Target: plasmid stabilization protein, from Bacteria: MEQKRFEVIFSPSAQKDLEKLEVDKALQLATDIKIYLETSPFPFGKTRIKKLTNFDPPLYRLRSGVFRIYYRIHPKEVIVLAITHKKNSEKFLKKFR
Starting design, the first baseline: MKKLSEEEADNDLKKLLKLIDILGGIISPSIFIKKLNKIAKNDFSKKGRKVYEEIKRRIKELQ

Predicted starting complex, target first:
Amino acid sequence: MEQKRFEVIFSPSAQKDLEKLEVDKALQLATDIKIYLETSPFPFGKTRIKKLTNFDPPLYRLRSGVFRIYYRIHPKEVIVLAITHKKNSEKFLKKFR
Amino acid sequence: MKKLSEEEADNDLKKLLKLIDILGGIISPSIFIKKLNKIAKNDFSKKGRKVYEEIKRRIKELQ
């Protein structure tokens, strides 16, 4: 019925980010990740998804409440690189390589 | 110091079981095990114990 078009893969760092969340917060993020990233991870005019152009190569961001999920899109795969609180997004982006 | 009431622990167990259903194929089973063990340090009801055992089985199947 619902068609998975992308396999979502969490980097080790992104897994550590998710482990820091309370169960309720993890469930909320997981729901957004499933809805957006497995089927339609592209911006498509959505306010929740943004393409970040000041990175080489480009990085995508999904907004879920106060959390930001950073990922890259590959054929049939979405690789989640980080899950940050909006307060820490600038620190993450500076360290991203 | 009590971290969760019995009711809170029961609710977290039920929510964790649902999380496993949603995330089972996406994230590492070790995340579920660590969280389950922490919840298990609290008192929970007879119904909570049944959910706890089911969560253990499902996490094992993911490994």
Every structure and every outcome described here is computed, not measured, so real binding may differ from what the models predict.

## Mutant 1: positions 16 and 19

This mutant carries two replacements in the binder's first helix, L to R at position 16 and L to F at position 19. The result is a predicted loss, and the baseline stays as it is. In the baseline, the binder's L19 lies against A26 and L27 on a target helix, while L16 only grazes the target's V23. With both replacements in place, the model finds no placement it trusts for either side chain. A likely factor is the long, charged arginine arriving beside a nonpolar valine, but the two changes come together and their effects cannot be separated.

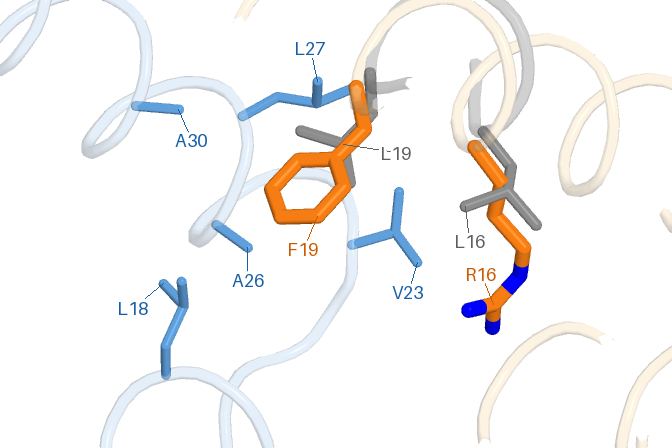
Close-up of L to R at position 16 and L to F at position 19, old side chains gray, new ones orange, with the target's L18, V23, A26, L27 and A30 in blue. Throughout, dashed lines are the polar contacts of just the one model drawn; the discussion ignores those that don't recur across predictions.

## Mutant 2: position 23

The replacement is L to K at position 23, near the end of the binder's first helix. Predicted binding is greatly improved, and K23 is carried into the new baseline. The old leucine sits against the target's A30. The lysine instead lies along the target's F10 and forms a salt bridge with its E38. Other binder residues shift too: D12 and L16 now touch the target's V23, and the backbone of S28 hydrogen-bonds to Q15, while K15 gives up its salt bridge with D24 and I26 leaves V8. The new pairing of opposite charges may contribute, though so many contacts move that it cannot be given sole credit.

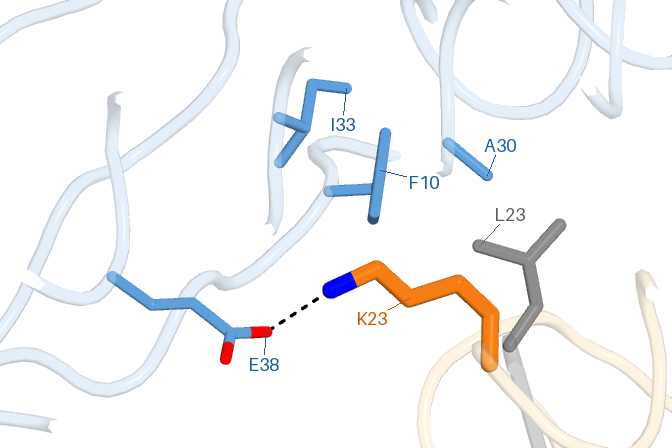
Close-up of L to K at position 23, with the target's F10, A30, I33 and E38.

## Mutant 3: position 22

Next comes I to K at position 22, also in the first helix. It brings a large predicted loss, so I22 stays in the baseline. The isoleucine rests on the target's A30. The lysine still reaches the target, touching L27, A30 and T31, so the trouble is not a lack of contact. The probable reason is polarity: a charged side chain is a poor match for a patch made largely of nonpolar alanine and leucine.

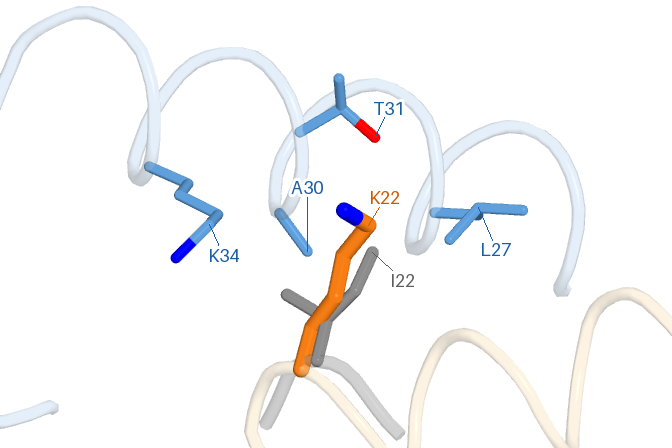
Close-up of I to K at position 22, with the target's L27, A30, T31 and K34.

## Mutant 4: position 15

Here the replacement is K to G at position 15, in the first helix. Predicted binding is sharply reduced, and the baseline keeps K15. That lysine lies against the target's D24 and L27. Glycine has no side chain to offer, and only a faint touch on V23 and L27 remains. The binder's D12 and L16 also lose their hold on V23, although K23 picks up A30. The simplest inference is that this position needs a side chain to fill the space.

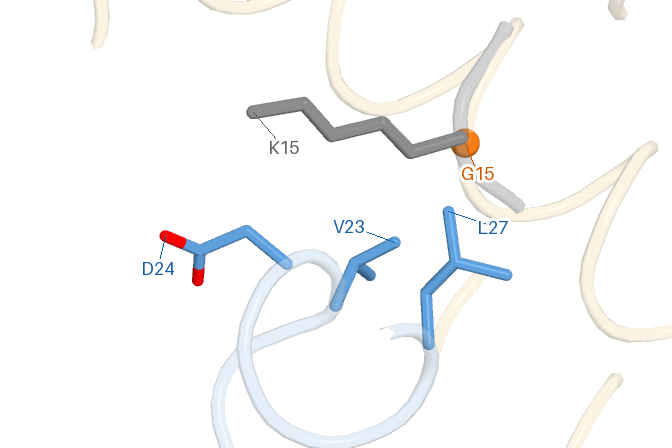
Close-up of K to G at position 15, with the target's V23, D24 and L27.

## Mutant 5: position 35

In the binder's second helix, K is exchanged for R at position 35. The outcome is a large predicted loss, and K35 remains. Its side chain hydrogen-bonds to the target's backbone at L18, E19 and L21, where a helix gives way to a loop. For the arginine, the model offers no dependable position. Since both residues are positively charged and can form hydrogen bonds, charge does not account for the drop. Arginine's larger end group may simply fit less well.

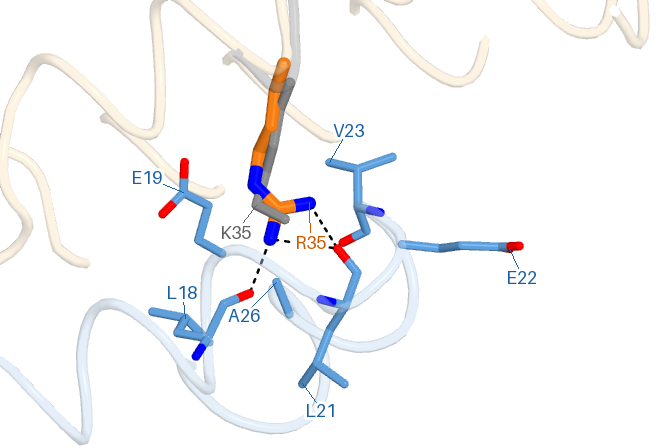
Close-up of K to R at position 35, with the target's L18, E19, L21, E22, V23 and A26.

## Mutant 6: position 27

The replacement is I to V at position 27, in the loop after the first helix. This is a predicted gain, and V27 joins the baseline. The isoleucine touches the target's F10 and L18; the valine keeps F10 and trades L18 for Q15. Elsewhere, the binder's K23 gains A30 but loses its salt bridge with E38, and K35 now reaches V23. Both side chains are nonpolar, so the difference is one of size, and the slightly smaller valine may suit the space better. The contacts alone do not settle it.

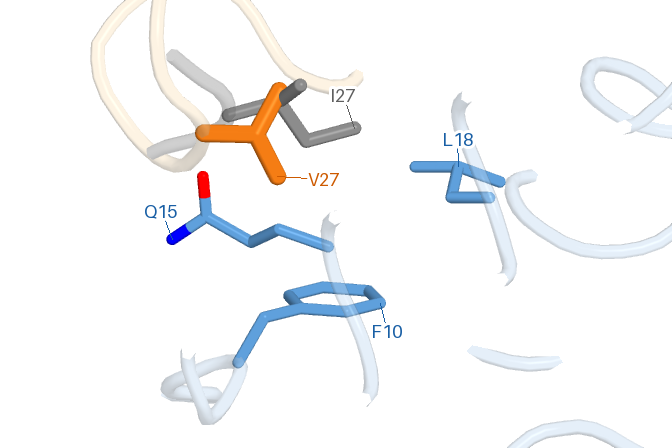
Close-up of I to V at position 27, with the target's F10, Q15 and L18.

## Mutant 7: positions 15 and 23

Two lysines of the first helix change together: K to M at position 15 and K to L at position 23, which restores the starting leucine there. Predicted binding is greatly improved, and both replacements enter the baseline. The contacts hardly move. M15 meets the target's V23, D24 and L27 just as K15 did, and L23 meets F10 and A30 just as K23 did; only the touch of the binder's K35 on V23 disappears. The contact pattern therefore does not explain so large a gain, and nothing here shows which replacement matters more.

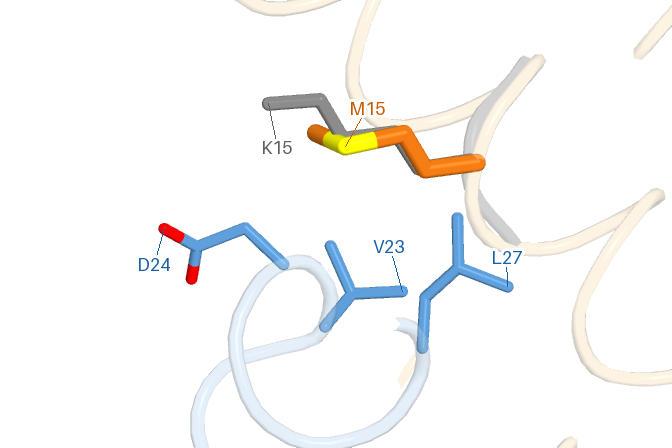
Close-up of K to M at position 15, with the target's V23, D24 and L27.

## Mutant 8: positions 23 and 35

This mutant pairs L to A at position 23 with K to F at position 35. It shows a predicted loss, and neither replacement is kept. In the baseline, L23 covers the target's F10 and A30, and the side chain of K35 hydrogen-bonds to the backbone of L18, E19 and L21. The small alanine scarcely meets A30 and misses F10. The phenylalanine lies on E19, V23 and A26, but it cannot replace the lysine's hydrogen bonds. Either change could be costly; the pair does not say which.

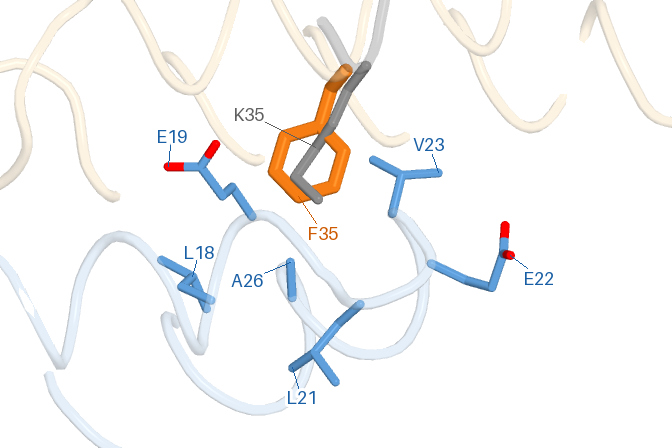
Close-up of K to F at position 35, with the target's L18, E19, L21, E22, V23 and A26.

## Mutant 9: position 16

L is replaced by F at position 16, in the first helix. Predicted binding is reduced, and L16 stays. The leucine sits snugly on the target's V23, whereas the bigger phenylalanine makes only marginal contact with it. Its neighbors suffer as well, since the binder's D12 and M15 both lose V23. The likely cause is size: the aromatic ring seems too bulky for this spot.

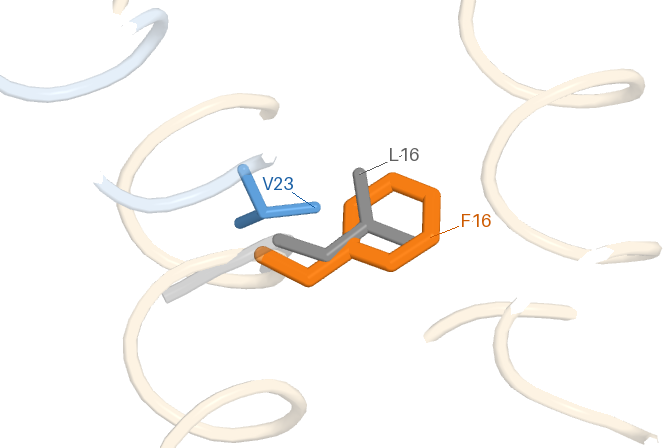
Close-up of L to F at position 16, with the target's V23.

## Mutant 10: position 22

Position 22 is tried again, this time with I to P. The mutant shows a predicted loss, and the baseline keeps its isoleucine. Both side chains touch the same target residues, A30 and K34, so the contacts reveal no difference. The probable explanation lies within the binder: proline tends to disturb a helix, and this position is in one.

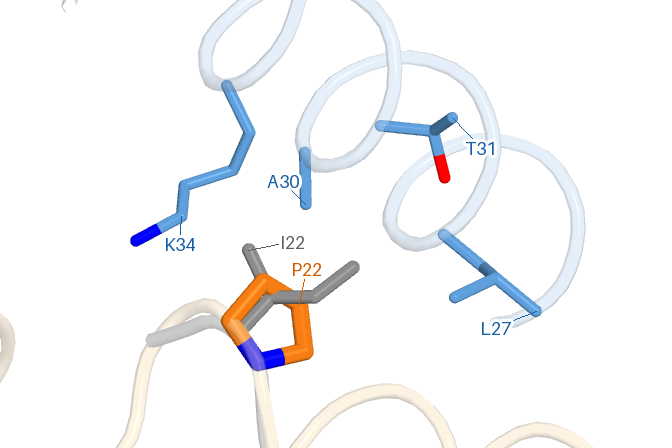
Close-up of I to P at position 22, with the target's L27, A30, T31 and K34.

## Mutant 11: position 19

Here L gives way to W at position 19, in the middle of the first helix's contact face. A large predicted loss follows, and L19 is retained. The leucine touches the target's A26 and L27. The tryptophan touches far more, namely L18, L21, V23, A26 and A30, and its side chain hydrogen-bonds to the backbone of V23. The surroundings pay for it: the binder's L23 and I26 both leave F10, M15 leaves L27, and D12 comes close to the like-charged D24. The bulk of tryptophan probably forces these shifts.

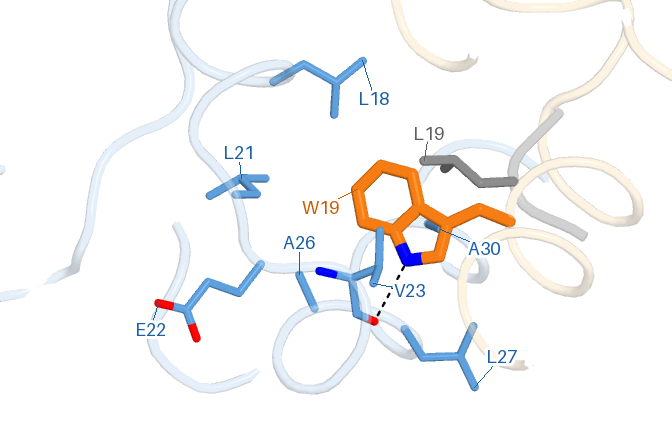
Close-up of L to W at position 19, with the target's L18, L21, E22, V23, A26, L27 and A30.

## Mutant 12: position 15

The replacement is M to D at position 15. Predicted binding is essentially unchanged, so the baseline keeps M15. The aspartate still touches the target's V23 and L27 but no longer D24, which carries the same negative charge. The binder's K35 gains V23, while L19 loses L27. Position 15 thus appears to tolerate a shorter, charged side chain, perhaps because enough of it remains to cover the valine and leucine.

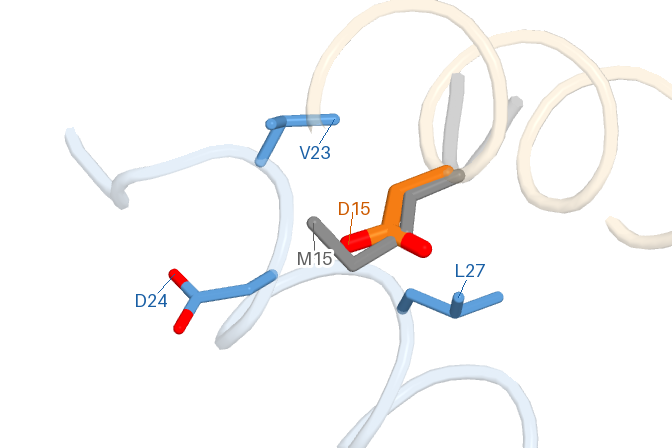
Close-up of M to D at position 15, with the target's V23, D24 and L27.

## Mutant 13: position 23

L is exchanged for V at position 23. The prediction is level with the baseline, which stays unaltered. Both side chains meet the target's F10, but the shorter valine gives up A30. The binder's neighboring I22 adds a contact with T31. Valine remains nonpolar and still covers the aromatic F10, which may be why so little changes.

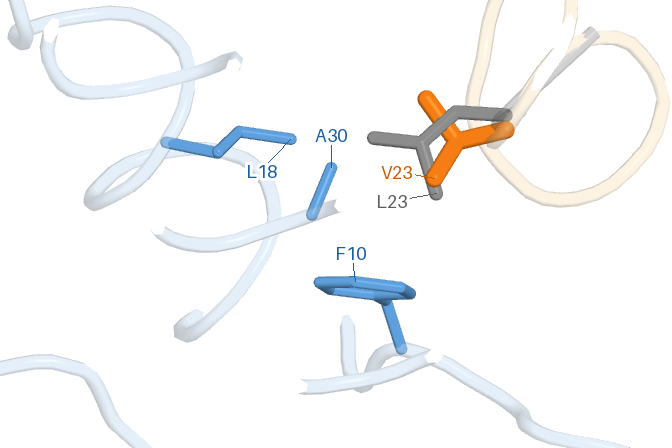
Close-up of L to V at position 23, with the target's F10, L18 and A30.

## Mutant 14: positions 19 and 23

Two aromatic side chains enter the first helix together, with L to F at position 19 and L to W at position 23. Predicted binding falls steeply, and both leucines stay. On contacts alone, the mutant looks richer. F19 holds the target's A26 and L27 and adds A30; W23 holds F10 and A30 and adds V8 and I33. As the extra contacts bring no benefit, excess bulk is a reasonable suspect, though the two replacements are not tested apart here.

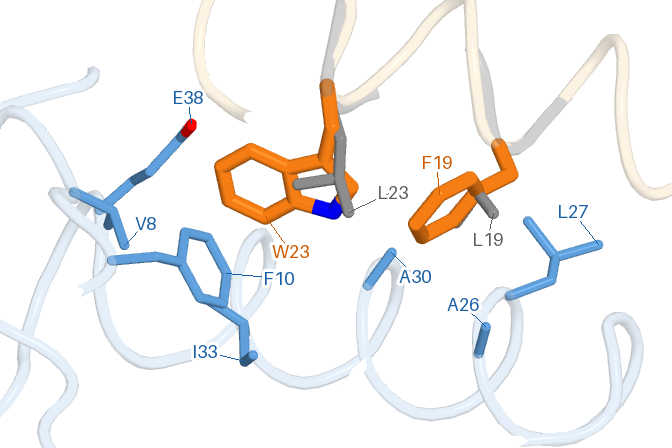
Close-up of L to W at position 23 and L to F at position 19, with the target's V8, F10, A26, L27, A30, I33 and E38.

## Mutant 15: position 31

At the binder's second helix, I is replaced by T at position 31. This is a large predicted loss, and I31 stays. The isoleucine lies across the target's Q15 and E19, probably against the carbon chains of those polar residues. For threonine, the model gives no reliable placement. Threonine is smaller and more polar, so it likely offers less nonpolar surface to bury.

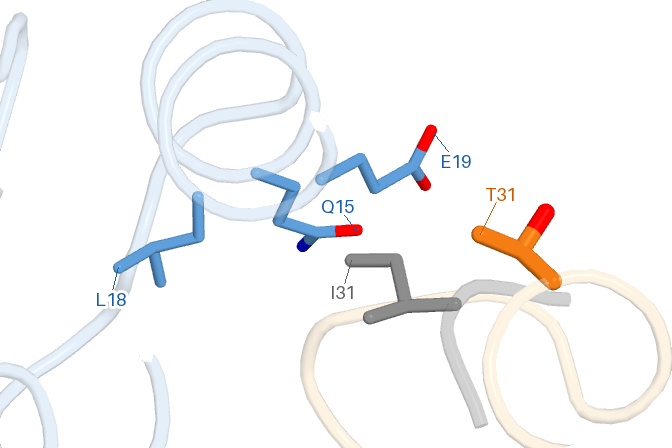
Close-up of I to T at position 31, with the target's Q15, L18 and E19.

## Mutant 16: positions 7 and 61

This mutant combines E to K at position 7, in the first helix, with E to A at position 61, in the third. Predicted binding drops by a large margin, and the baseline is kept. Neither glutamate has a lasting contact with the target beforehand, and neither new side chain is placed with confidence afterward. The contacts do not explain the loss. An effect on the binder's own fold is possible but not shown.

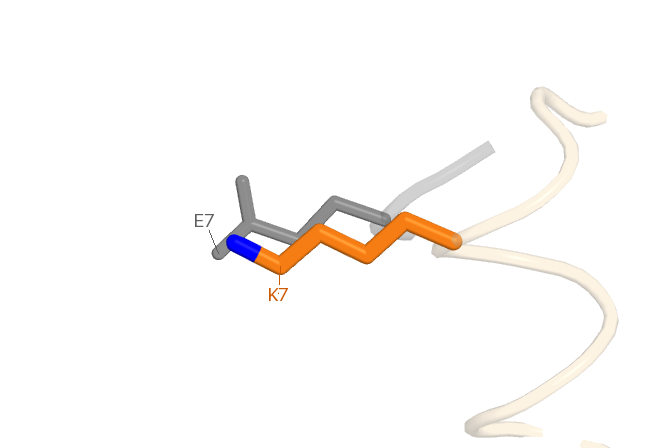
Close-up of E to K at position 7, with no target residue near enough to be drawn.

## Mutant 17: position 38

K becomes F at position 38, in the second helix. Predicted binding holds steady, and the baseline keeps K38. The lysine forms a salt bridge with E22 in a target loop; the phenylalanine makes no lasting contact at all. Losing an attraction between opposite charges without a penalty suggests that this salt bridge adds little, as can happen where water competes for the charges.

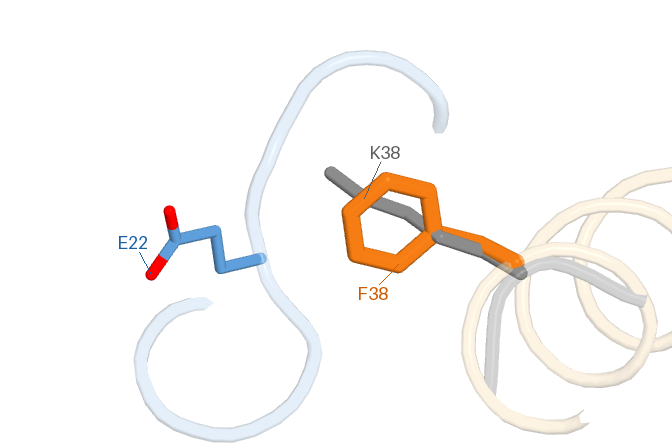
Close-up of K to F at position 38, with the target's E22.

## Mutant 18: positions 22 and 38

I to L at position 22 is joined by K to D at position 38. There is no meaningful predicted change, and neither replacement is adopted. L22 keeps the target's A30 and K34, adds T31, and its backbone hydrogen-bonds to the target's K34. D38 loses the salt bridge with E22, and the binder's own K34 loses its salt bridge with the target's E19. Leucine is as nonpolar as isoleucine, which fits the level result, although opposing effects from the two changes could also cancel.

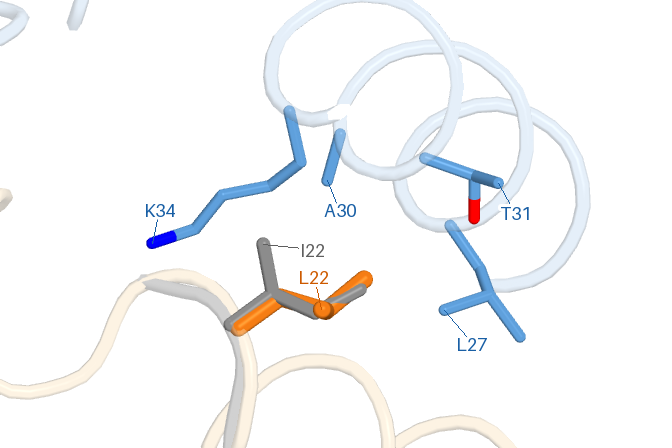
Close-up of I to L at position 22, with the target's L27, A30, T31 and K34.

## Mutant 19: position 19

The replacement is L to I at position 19. It gives a predicted loss, and L19 remains in the baseline. Isoleucine keeps the target's A26 and L27 and even adds V23. Around it, however, the binder's D12 and L16 lose V23, and L23 loses F10, while I26 gains V8, F32 gains L18 and K35 gains V23. The two side chains match in polarity and in number of atoms, so the difference probably comes from shape.

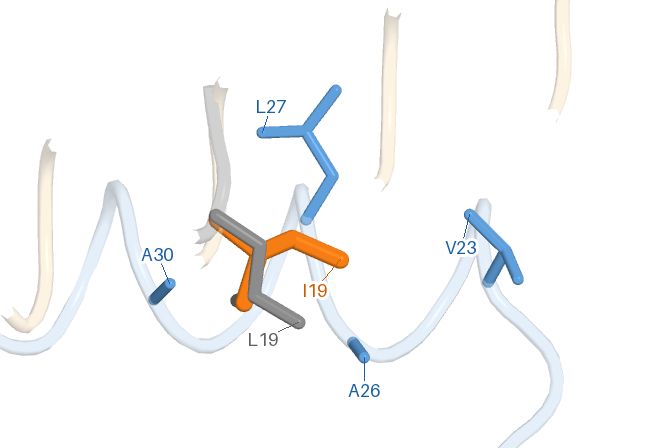
Close-up of L to I at position 19, with the target's V23, A26, L27 and A30.

## The final baseline

The best design is the baseline set by Mutant 7, with a large predicted gain over the start. It differs from the starting design by M15 and V27; position 23 is leucine again. Final design: MKKLSEEEADNDLKMLLKLIDILGGIVSPSIFIKKLNKIAKNDFSKKGRKVYEEIKRRIKELQ

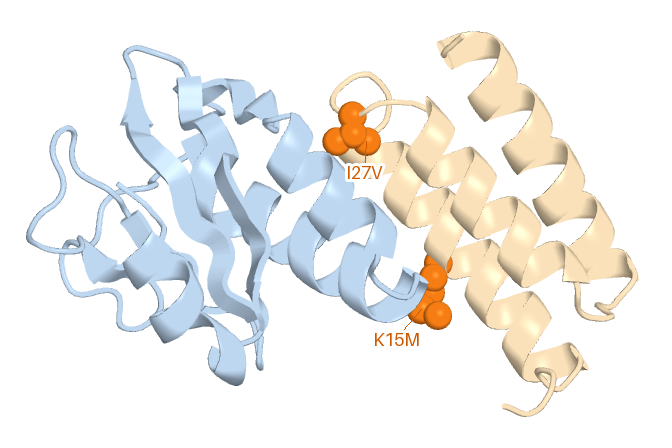
The whole final complex, target pale blue and binder pale orange, with the side chains that differ from the start as orange spheres.

## What this target wants from a binder

The predictions favor a first helix that lays a closely fitted nonpolar face on the target's V23, A26, L27 and A30. Leucine is the best choice tried at position 19: isoleucine and tryptophan each lose alone, and phenylalanine appears only in losing pairs. Leucine also serves best at position 16, where phenylalanine loses. Position 22 wants a nonpolar side chain that suits a helix; isoleucine works and leucine seems acceptable, but lysine and proline do not.

Position 15 needs a side chain, but not a particular kind. Methionine and aspartate come out level, while glycine costs a great deal. Position 23 depends more on context. Lysine beats leucine in the starting design, yet leucine returns in a winning pair, and valine then matches it. Alanine and tryptophan occur there only in losing pairs, so the case against them is weaker.

In the loop, valine at position 27 is favored over isoleucine beside F10. On the second helix, I31 should stay nonpolar over Q15 and E19, and K35 should keep its hydrogen bonds to the target's backbone; even arginine is a poor substitute. Position 38 looks free to vary, since its salt bridge with E22 can go at no predicted cost.

Above all, more contacts do not mean a better prediction. Oversized aromatic side chains on the first helix gain touches of their own and still lose. Residues far from the target also deserve caution, as the paired change at positions 7 and 61 is costly for reasons the interface does not reveal.